# Substitutions in a minibinder against NusG

The target is the transcription antitermination protein NusG from Mycobacteriaceae.

Target sequence: MVKFLLPQGAAKKPAKSSAAAAAAGASTEATLERPEILVDFEVGESVTVMDGPFATLPASISEVNAEQQKLKVLVSIFGRETPVELTFNQVSKI

Starting binder: GEETARRLLRRVKRLRARVEAVKEDSLRVRQLRIALDVLEDVLEEMLESGEIDEEELRFAQAMADRAEGQVDEVIEEARNS

Here is the predicted structure of the unmutated complex.
């Protein structure tokens, strides 16, 4: 009757509400619900320039002007970020 | 190398002068000015440092080619108005 004992370290009292610990903190309600509008760009979002002299270059959105349908982006060129103003149809989301 | 970078810089300066002569103040013209300013700055830095990165030079050539095509379009559209 020799066999390996698996020590059961479950002497800890199980708290019945054990589901609350770490996952709850991630759902802070940064609930700035985005209005449903025709423009769907956010500051900080990564895009690729589709047209113009900067075509094919990666960029990040710095400002959104929905009224004029313009974006201010930072295009990465030769290790520098260059602020450029583009229209919505000159970029594509990654 | 260095000679290619110098030729490209002269080309970029010529393109920039062409864009500055365009009376239209559109977003496209502003974008072209920015692109040509960046190209000029980068090429001048390459020539001043003496470090000519051939891969960066090829990128600069491609960007200048795209910008030139768009400058030609802007000028052609201005003539047809």
């Amino acid at each position: 009757m020799v066999k390996f004992l698996l020590p059961q370290g479950a002497a800890k009292k199980p708290a019945k509400s054990s589901a609350a610990a770490a996952a709850a903190g991630a759902s802070t309600e940064a609930t700035l619900e985005r209005p449903e509008i025709l423009v769907d760009f956010e500051v900080g979002e990564s895009v690729t320039v589709m047209d113009g002299p900067f075509a094919t270059l990666p960029a990040s959105i710095s400002e959104v002007n929905a009224e004029q349908q313009k974006l201010k982006v930072l295009v990465s060129i030769f290790g520098r970020e260059t602020p450029v103003e583009l229209t919505f149809n000159q970029v594509s989301k990654i | 190398g260095e000679e290619t970078a110098r030729r490209l810089l002269r080309r970029v300066k010529r393109l920039r002068a062409r864009v500055e002569a365009v009376k239209e103040d559109s977003l496209r013209v502003r974008q072209l000015r920015i692109a040509l300013d960046v190209l000029e700055d980068v090429l001048e830095e390459m020539l001043e440092s003496g470090e000519i990165d051939e891969e960066e030079l090829r990128f600069a050539q491609a960007m200048a080619d795209r910008a030139e095509g768009q400058v030609d379009e802007v000028i052609e559209e201005a003539r047809n108005s």

Every binding outcome here is computed from a predicted structure, and neither structures nor outcomes are measured.

## Step 1: E24R+E56Y+I75V

Binder E56, on helix 3, rests against target F78, while E24 in a loop and I75 on helix 3 make no lasting target contact. What does E24R+E56Y+I75V do?

Result: Predicted binding is about the same, so the starting design remains the baseline. Y56 still touches target F78 and adds a hydrogen bond to its backbone, with no net benefit in this combination. R24 and V75 stay out of the interface.

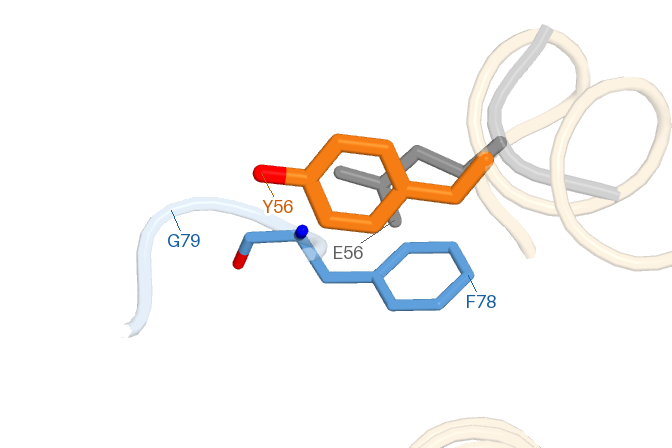
E56Y beside target F78 and G79, with the old side chain gray, the new one orange and target residues blue. Each close-up shows one of several predicted models, with close polar atoms joined by dashes; some don't hold up in repeat predictions, and the text doesn't count them.

## Step 2: E56Y+F59L

On binder helix 3, E56 and F59 both lean on target F78. How does E56Y+F59L fare?

Result: This is a better predicted binder, and it becomes the baseline. Y56 hydrogen-bonds to the backbone of target F78 and G79, and L59 touches target L57, I77 and F78. Binder V38 shifts from target I77 to F78. Leucine may fit this hydrophobic patch better than a rigid ring and let the tyrosine settle, though neither substitution is tested alone.

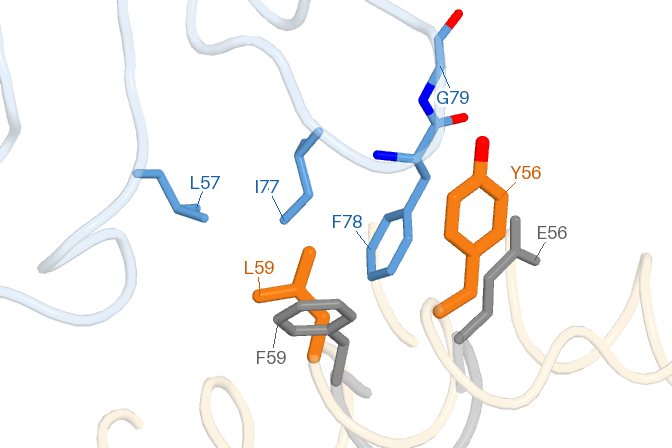
E56Y+F59L with target L57, I77, F78 and G79.

## Step 3: L39Q+Q70E

Binder L39, on helix 2, touches target F78, and Q70, on helix 3, meets target G52. What follows from L39Q+Q70E?

Result: The modelled interaction gets weaker, and the pair is dropped. Q39 loses touch with target F78, E70 sits near the like charge of target D51, and binder Y56 loses both backbone hydrogen bonds. Lost hydrophobic contact and charge repulsion could each contribute.

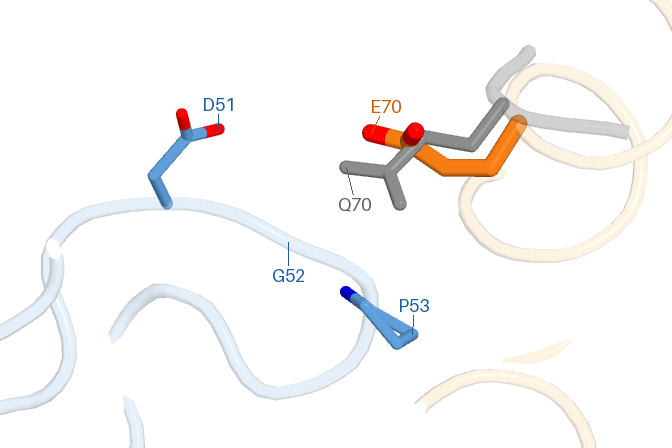
Q70E near target D51, G52 and P53.

## Step 4: R66N+Q70N

On binder helix 3, R66 lies against target A55 and hydrogen-bonds to the backbone of P53 and A55, while Q70 touches target G52. Does R66N+Q70N make a difference?

Result: Predicted affinity is essentially unchanged, and the baseline stands. N66 gives up the hydrogen bonds but touches target P53, and N70 still reaches G52. This suggests that the arginine's bonds are dispensable.

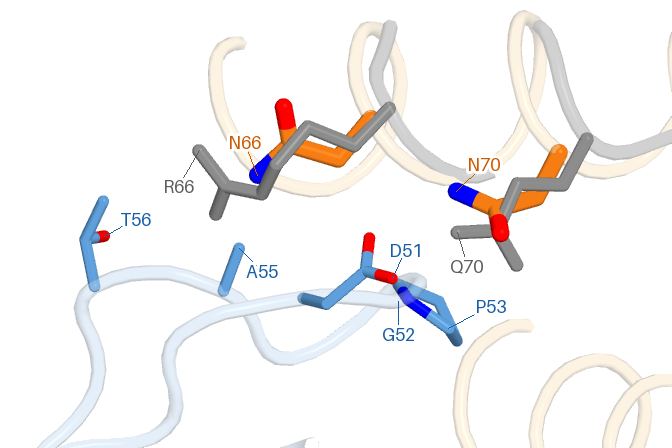
R66N+Q70N with target D51, G52, P53, A55 and T56.

## Step 5: E3F+V38E+L59M

Binder V38, on helix 2, contacts target F78 and T82, and L59 contacts target L57, I77 and F78. E3, on binder helix 1, has no steady partner. What comes of E3F+V38E+L59M?

Result: The modelled interaction holds about level, and none of the three is kept. E38 touches target I77 and hydrogen-bonds to T82, M59 retains only F78, and F3 stays uninvolved. The new bond may offset the lost packing.

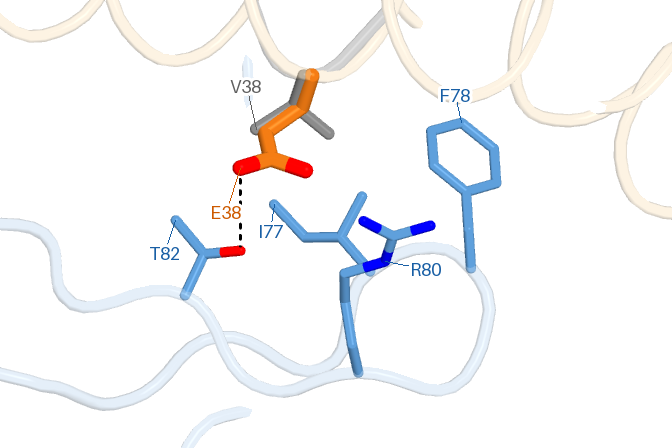
V38E among target I77, F78, R80 and T82.

## Step 6: Q31H+R66S

Binder Q31, on helix 2, touches target P53 and L86 and hydrogen-bonds to Q90 and the E85 backbone. Binder R66 bonds to the target loop at P53 and A55. How does Q31H+R66S compare?

Result: Predicted binding is weaker, so the baseline stays. H31 keeps the E85 bond and adds contact with target F54 but loses the Q90 bond. S66 only grazes the loop, and binder L27 parts from target L86. Serine may be too small to cover the loop, or histidine may fit awkwardly.

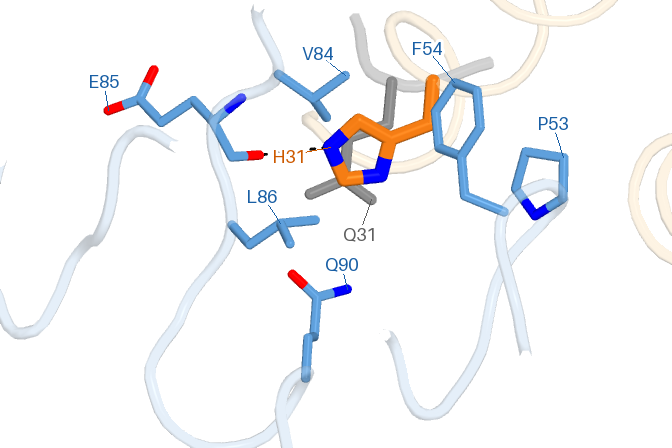
Q31H with target P53, F54, E85, L86 and Q90.

## Step 7: L27F+Q31R

Binder L27, on helix 2, lies against target E85 and L86. One turn along, Q31 engages target P53, E85, L86 and Q90. What is the effect of L27F+Q31R?

Result: The variant is a poorer predicted binder and is set aside. F27 contacts target K70 instead, and R31 keeps both hydrogen bonds but trades P53 for V84. The larger side chains probably fit less well along this target strand.

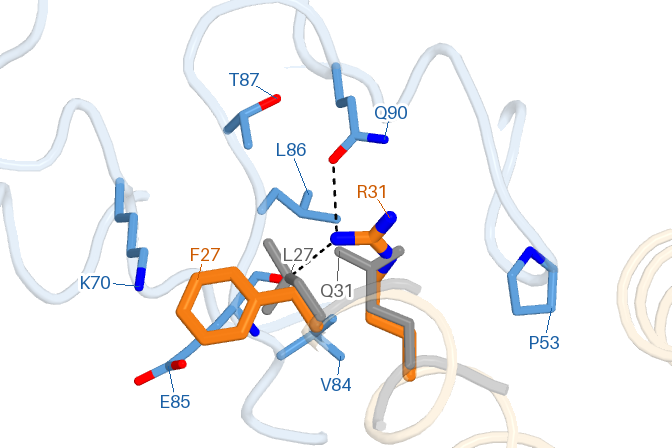
L27F+Q31R with target P53, K70, V84, E85, L86 and Q90.

## Step 8: Y56K+A60R

Binder Y56 and A60, on helix 3, both touch target F78, and Y56 bonds to the backbone of F78 and G79. What happens with Y56K+A60R?

Result: Predicted affinity is lower, and the baseline is retained. K56 makes no lasting contact, although R60 still reaches target F78. Binder V38 slips from F78 to I77. Two flexible, charged side chains likely make a poor cradle for the target's aromatic ring.

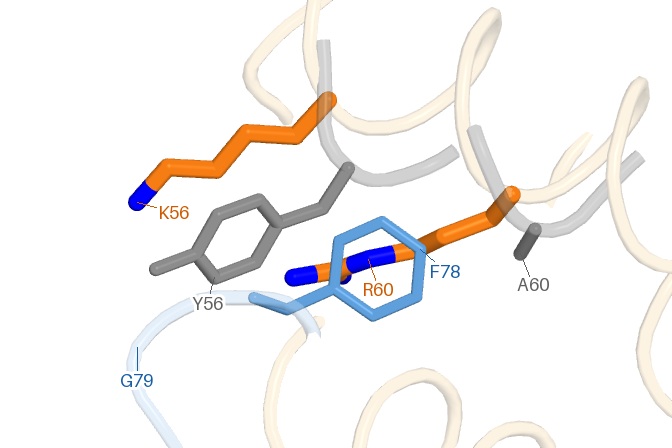
Y56K+A60R beside target F78 and G79.

## Step 9: T4R+A17R+Q70L

Binder T4 and A17, on helix 1, lie outside the interface, while Q70 meets target G52. Where does T4R+A17R+Q70L lead?

Result: The modelled interaction gets stronger, and all three substitutions enter the baseline. L70 touches target P53 as well as G52, whereas neither arginine finds a steady partner. Leucine against the nonpolar proline ring is a plausible reason, but an indirect effect of the arginines cannot be excluded.

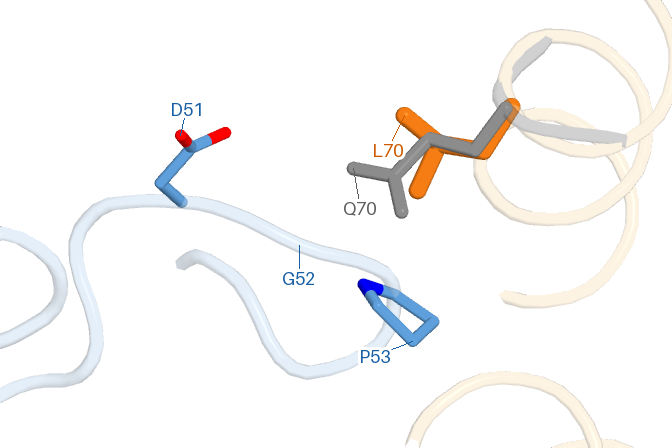
Q70L next to target D51, G52 and P53.

## Step 10: E45D+L59Y

Binder E45, on helix 2, forms a salt bridge with target R80, and L59 now touches target I77 and F78. How does the design respond to E45D+L59Y?

Result: Predicted binding weakens, and neither is carried forward. D45 preserves the salt bridge, but Y59 loses target I77, and binder Y56 loses its bond to G79. As with the original phenylalanine, a ring at 59 may hinder the seating of Y56.

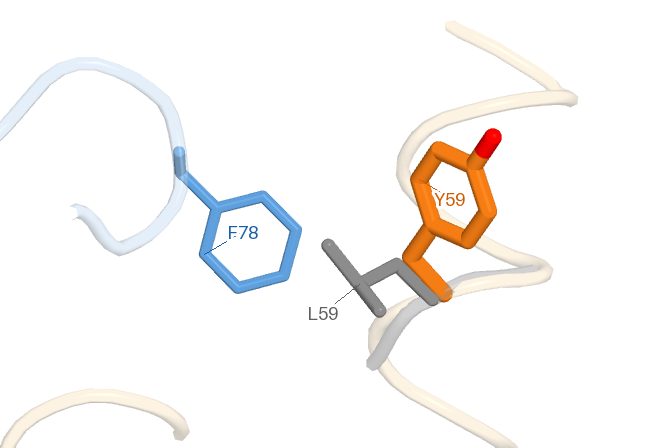
L59Y beside target F78, with the old binder laid onto the new pose.

## Step 11: L27V+I34L

On binder helix 2, L27 contacts target E85 and L86, and I34 contacts target F54. What does L27V+I34L bring?

Result: Lower predicted affinity leaves the baseline in place. V27 touches target T87 instead, and binder Q31 loses L86. Yet L34 adds target T82 and V84, and binder R30 gains a salt bridge with E85. These mixed contacts do not clearly explain the decline.

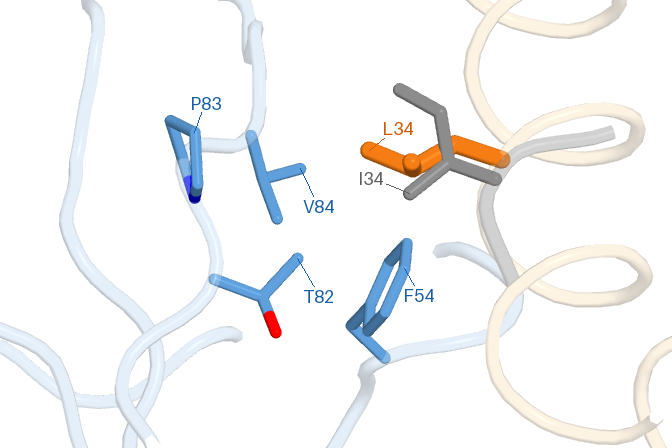
I34L with target F54, T82, P83 and V84.

## Step 12: L59W+R66I

Binder L59 sits against target I77 and F78, and R66 lies along target P53 and A55. How does L59W+R66I turn out?

Result: It is a far poorer predicted binder and is discarded. W59 touches target L57 and F78 but not I77, binder Y56 loses both backbone bonds, and I66 scarcely reaches target G52 and P53. A bulky indole and a shorter, branched side chain may loosen the hold of helix 3 on both target loops at once.

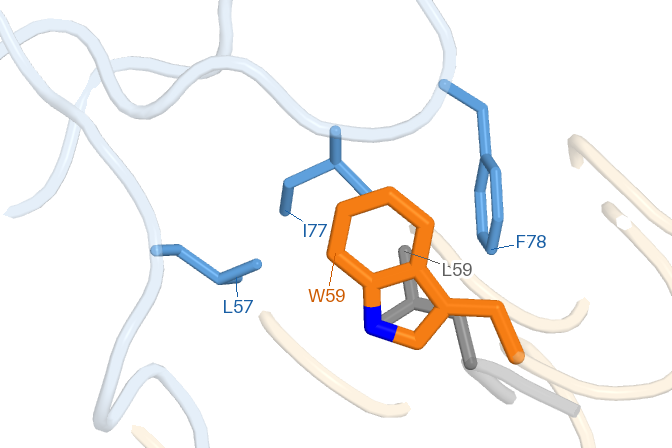
L59W among target L57, I77 and F78.

## Step 13: A35G+A60E

Binder A35, on helix 2, nestles against target P53 and F54, and A60 touches target F78. What changes with A35G+A60E?

Result: The modelled interaction gets much weaker, so both alanines stay. G35 only brushes target F54, binder M63 loses F54, and Y56 loses its bond to G79. E60 remains against target F78. Glycine removes a methyl group and tends to destabilize helices, while glutamate puts charge beside a hydrophobic ring, so either could be responsible.

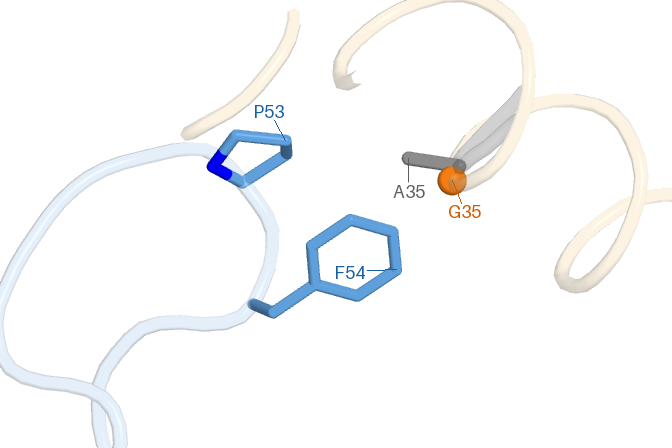
A35G facing target P53 and F54.

## Step 14: I34W+E45W

Binder I34 touches target F54, and E45 pairs with target R80. What do the two tryptophans of I34W+E45W do?

Result: Predicted binding is weaker, and the baseline holds. W34 keeps target F54, adds T82 and hydrogen-bonds to the P83 backbone. However, W45 has no steady contact, and binder Q31 loses target L86. The missing salt bridge or the bulk at 34 may outweigh the gains.

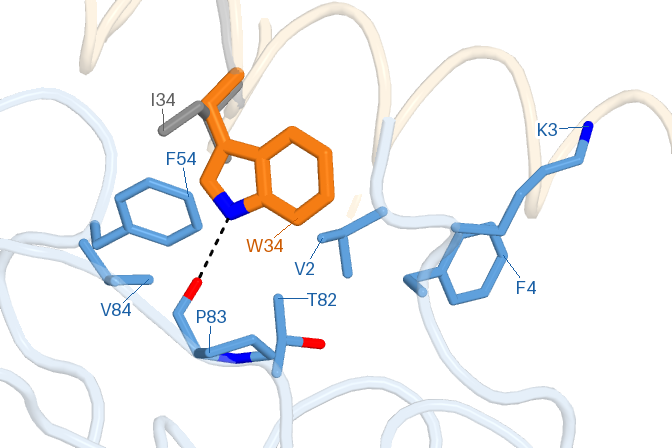
I34W with target F54, T82, P83 and V84, the old binder overlaid on the new pose.

## Step 15: Q31N+L32I

Binder Q31 touches target P53 and L86 and bonds to Q90 and the E85 backbone. Its helix 2 neighbour L32 also touches P53. How does Q31N+L32I perform?

Result: Predicted affinity is higher, making this the new baseline. N31 keeps target P53 and the E85 backbone bond but lets go of L86 and Q90, and I32 hardly meets P53. Binder L27 also loses L86, while R30 gains a salt bridge with target E85. The shorter amide may seat the helix more favorably. The bridge alone is an uncertain explanation, since it also appears in step 11.

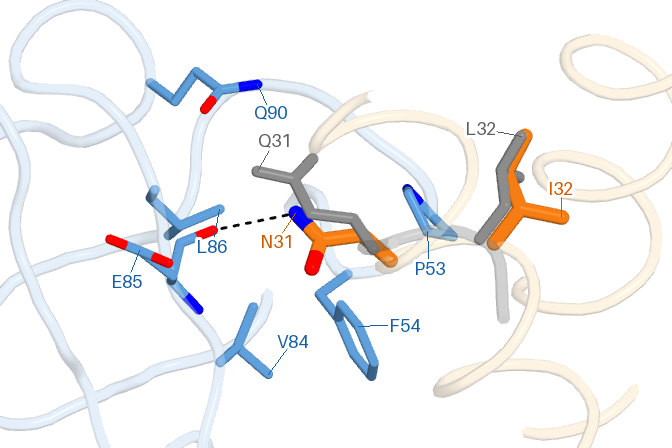
Q31N+L32I with target P53, F54, E85, L86 and Q90.

## Step 16: N31L+A35Y+Y56I

Binder N31 touches target P53 and bonds to the E85 backbone, A35 meets target P53 and F54, and Y56 grips the target loop at F78 and G79. What is the outcome of N31L+A35Y+Y56I?

Result: Predicted binding is far weaker, and the baseline is kept. The binder shifts on the target, with L31 now against target V49 and F54. Y35 only skims target L57 and I77, and I56 hardly reaches F78. The aliphatic side chains cannot replace the lost hydrogen bonds, and tyrosine is probably too large for the alanine's place.

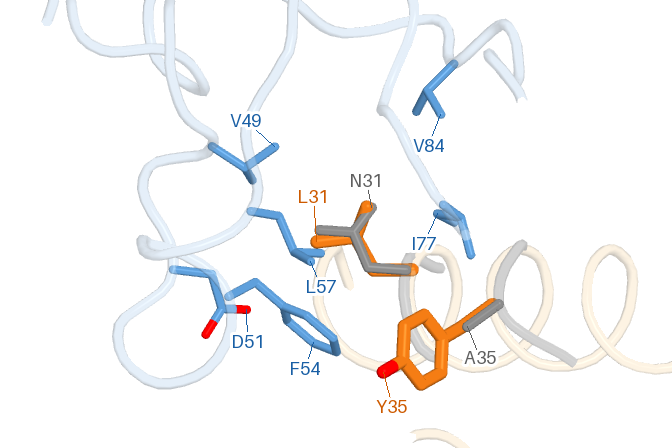
N31L+A35Y with target V49, F54, L57 and I77, the old binder superimposed on the new pose.

## The final design

The best design comes from step 15 and carries T4R+A17R+Q31N+L32I+E56Y+F59L+Q70L. It is a far better predicted binder than the start, and its interface is modelled with confidence.

Final sequence: GEERARRLLRRVKRLRRRVEAVKEDSLRVRNIRIALDVLEDVLEEMLESGEIDEEYLRLAQAMADRAEGLVDEVIEEARNS

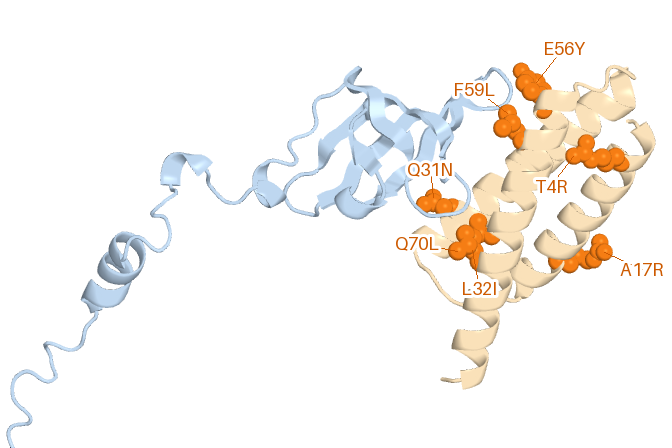
The whole final complex, with the target pale blue, the binder pale orange and side chains that differ from the start as orange spheres.

## What does this target want from a binder?

The predictions favor a largely hydrophobic face on binder helices 2 and 3, edged by polar contacts. Because the substitutions come in groups, preferences at single positions are inferences.

Around target F78, they favor binder V38, L39, V42 and a small A60, with Y56 supplying both a ring and hydrogen bonds to the target backbone. Leucine appears to suit 59, although it is not among the final design's main contacts. An acidic side chain at 45 pairs with target R80.

Along the target loop from G52 to A55, they favor alanine at 35, nonpolar I34, M63 and L70, and a residue at 66 that stays in contact, as arginine and asparagine do. At target E85, they favor L27 for packing, R30 for a salt bridge and a short amide at 31 to bond with the backbone.

The poorer predicted binders suggest avoiding aromatic rings at 59, bulky residues at 31, glycine or tyrosine at 35, charge at 60, an acid near target D51, and the loss of binder L27, Y56 or the acid at 45.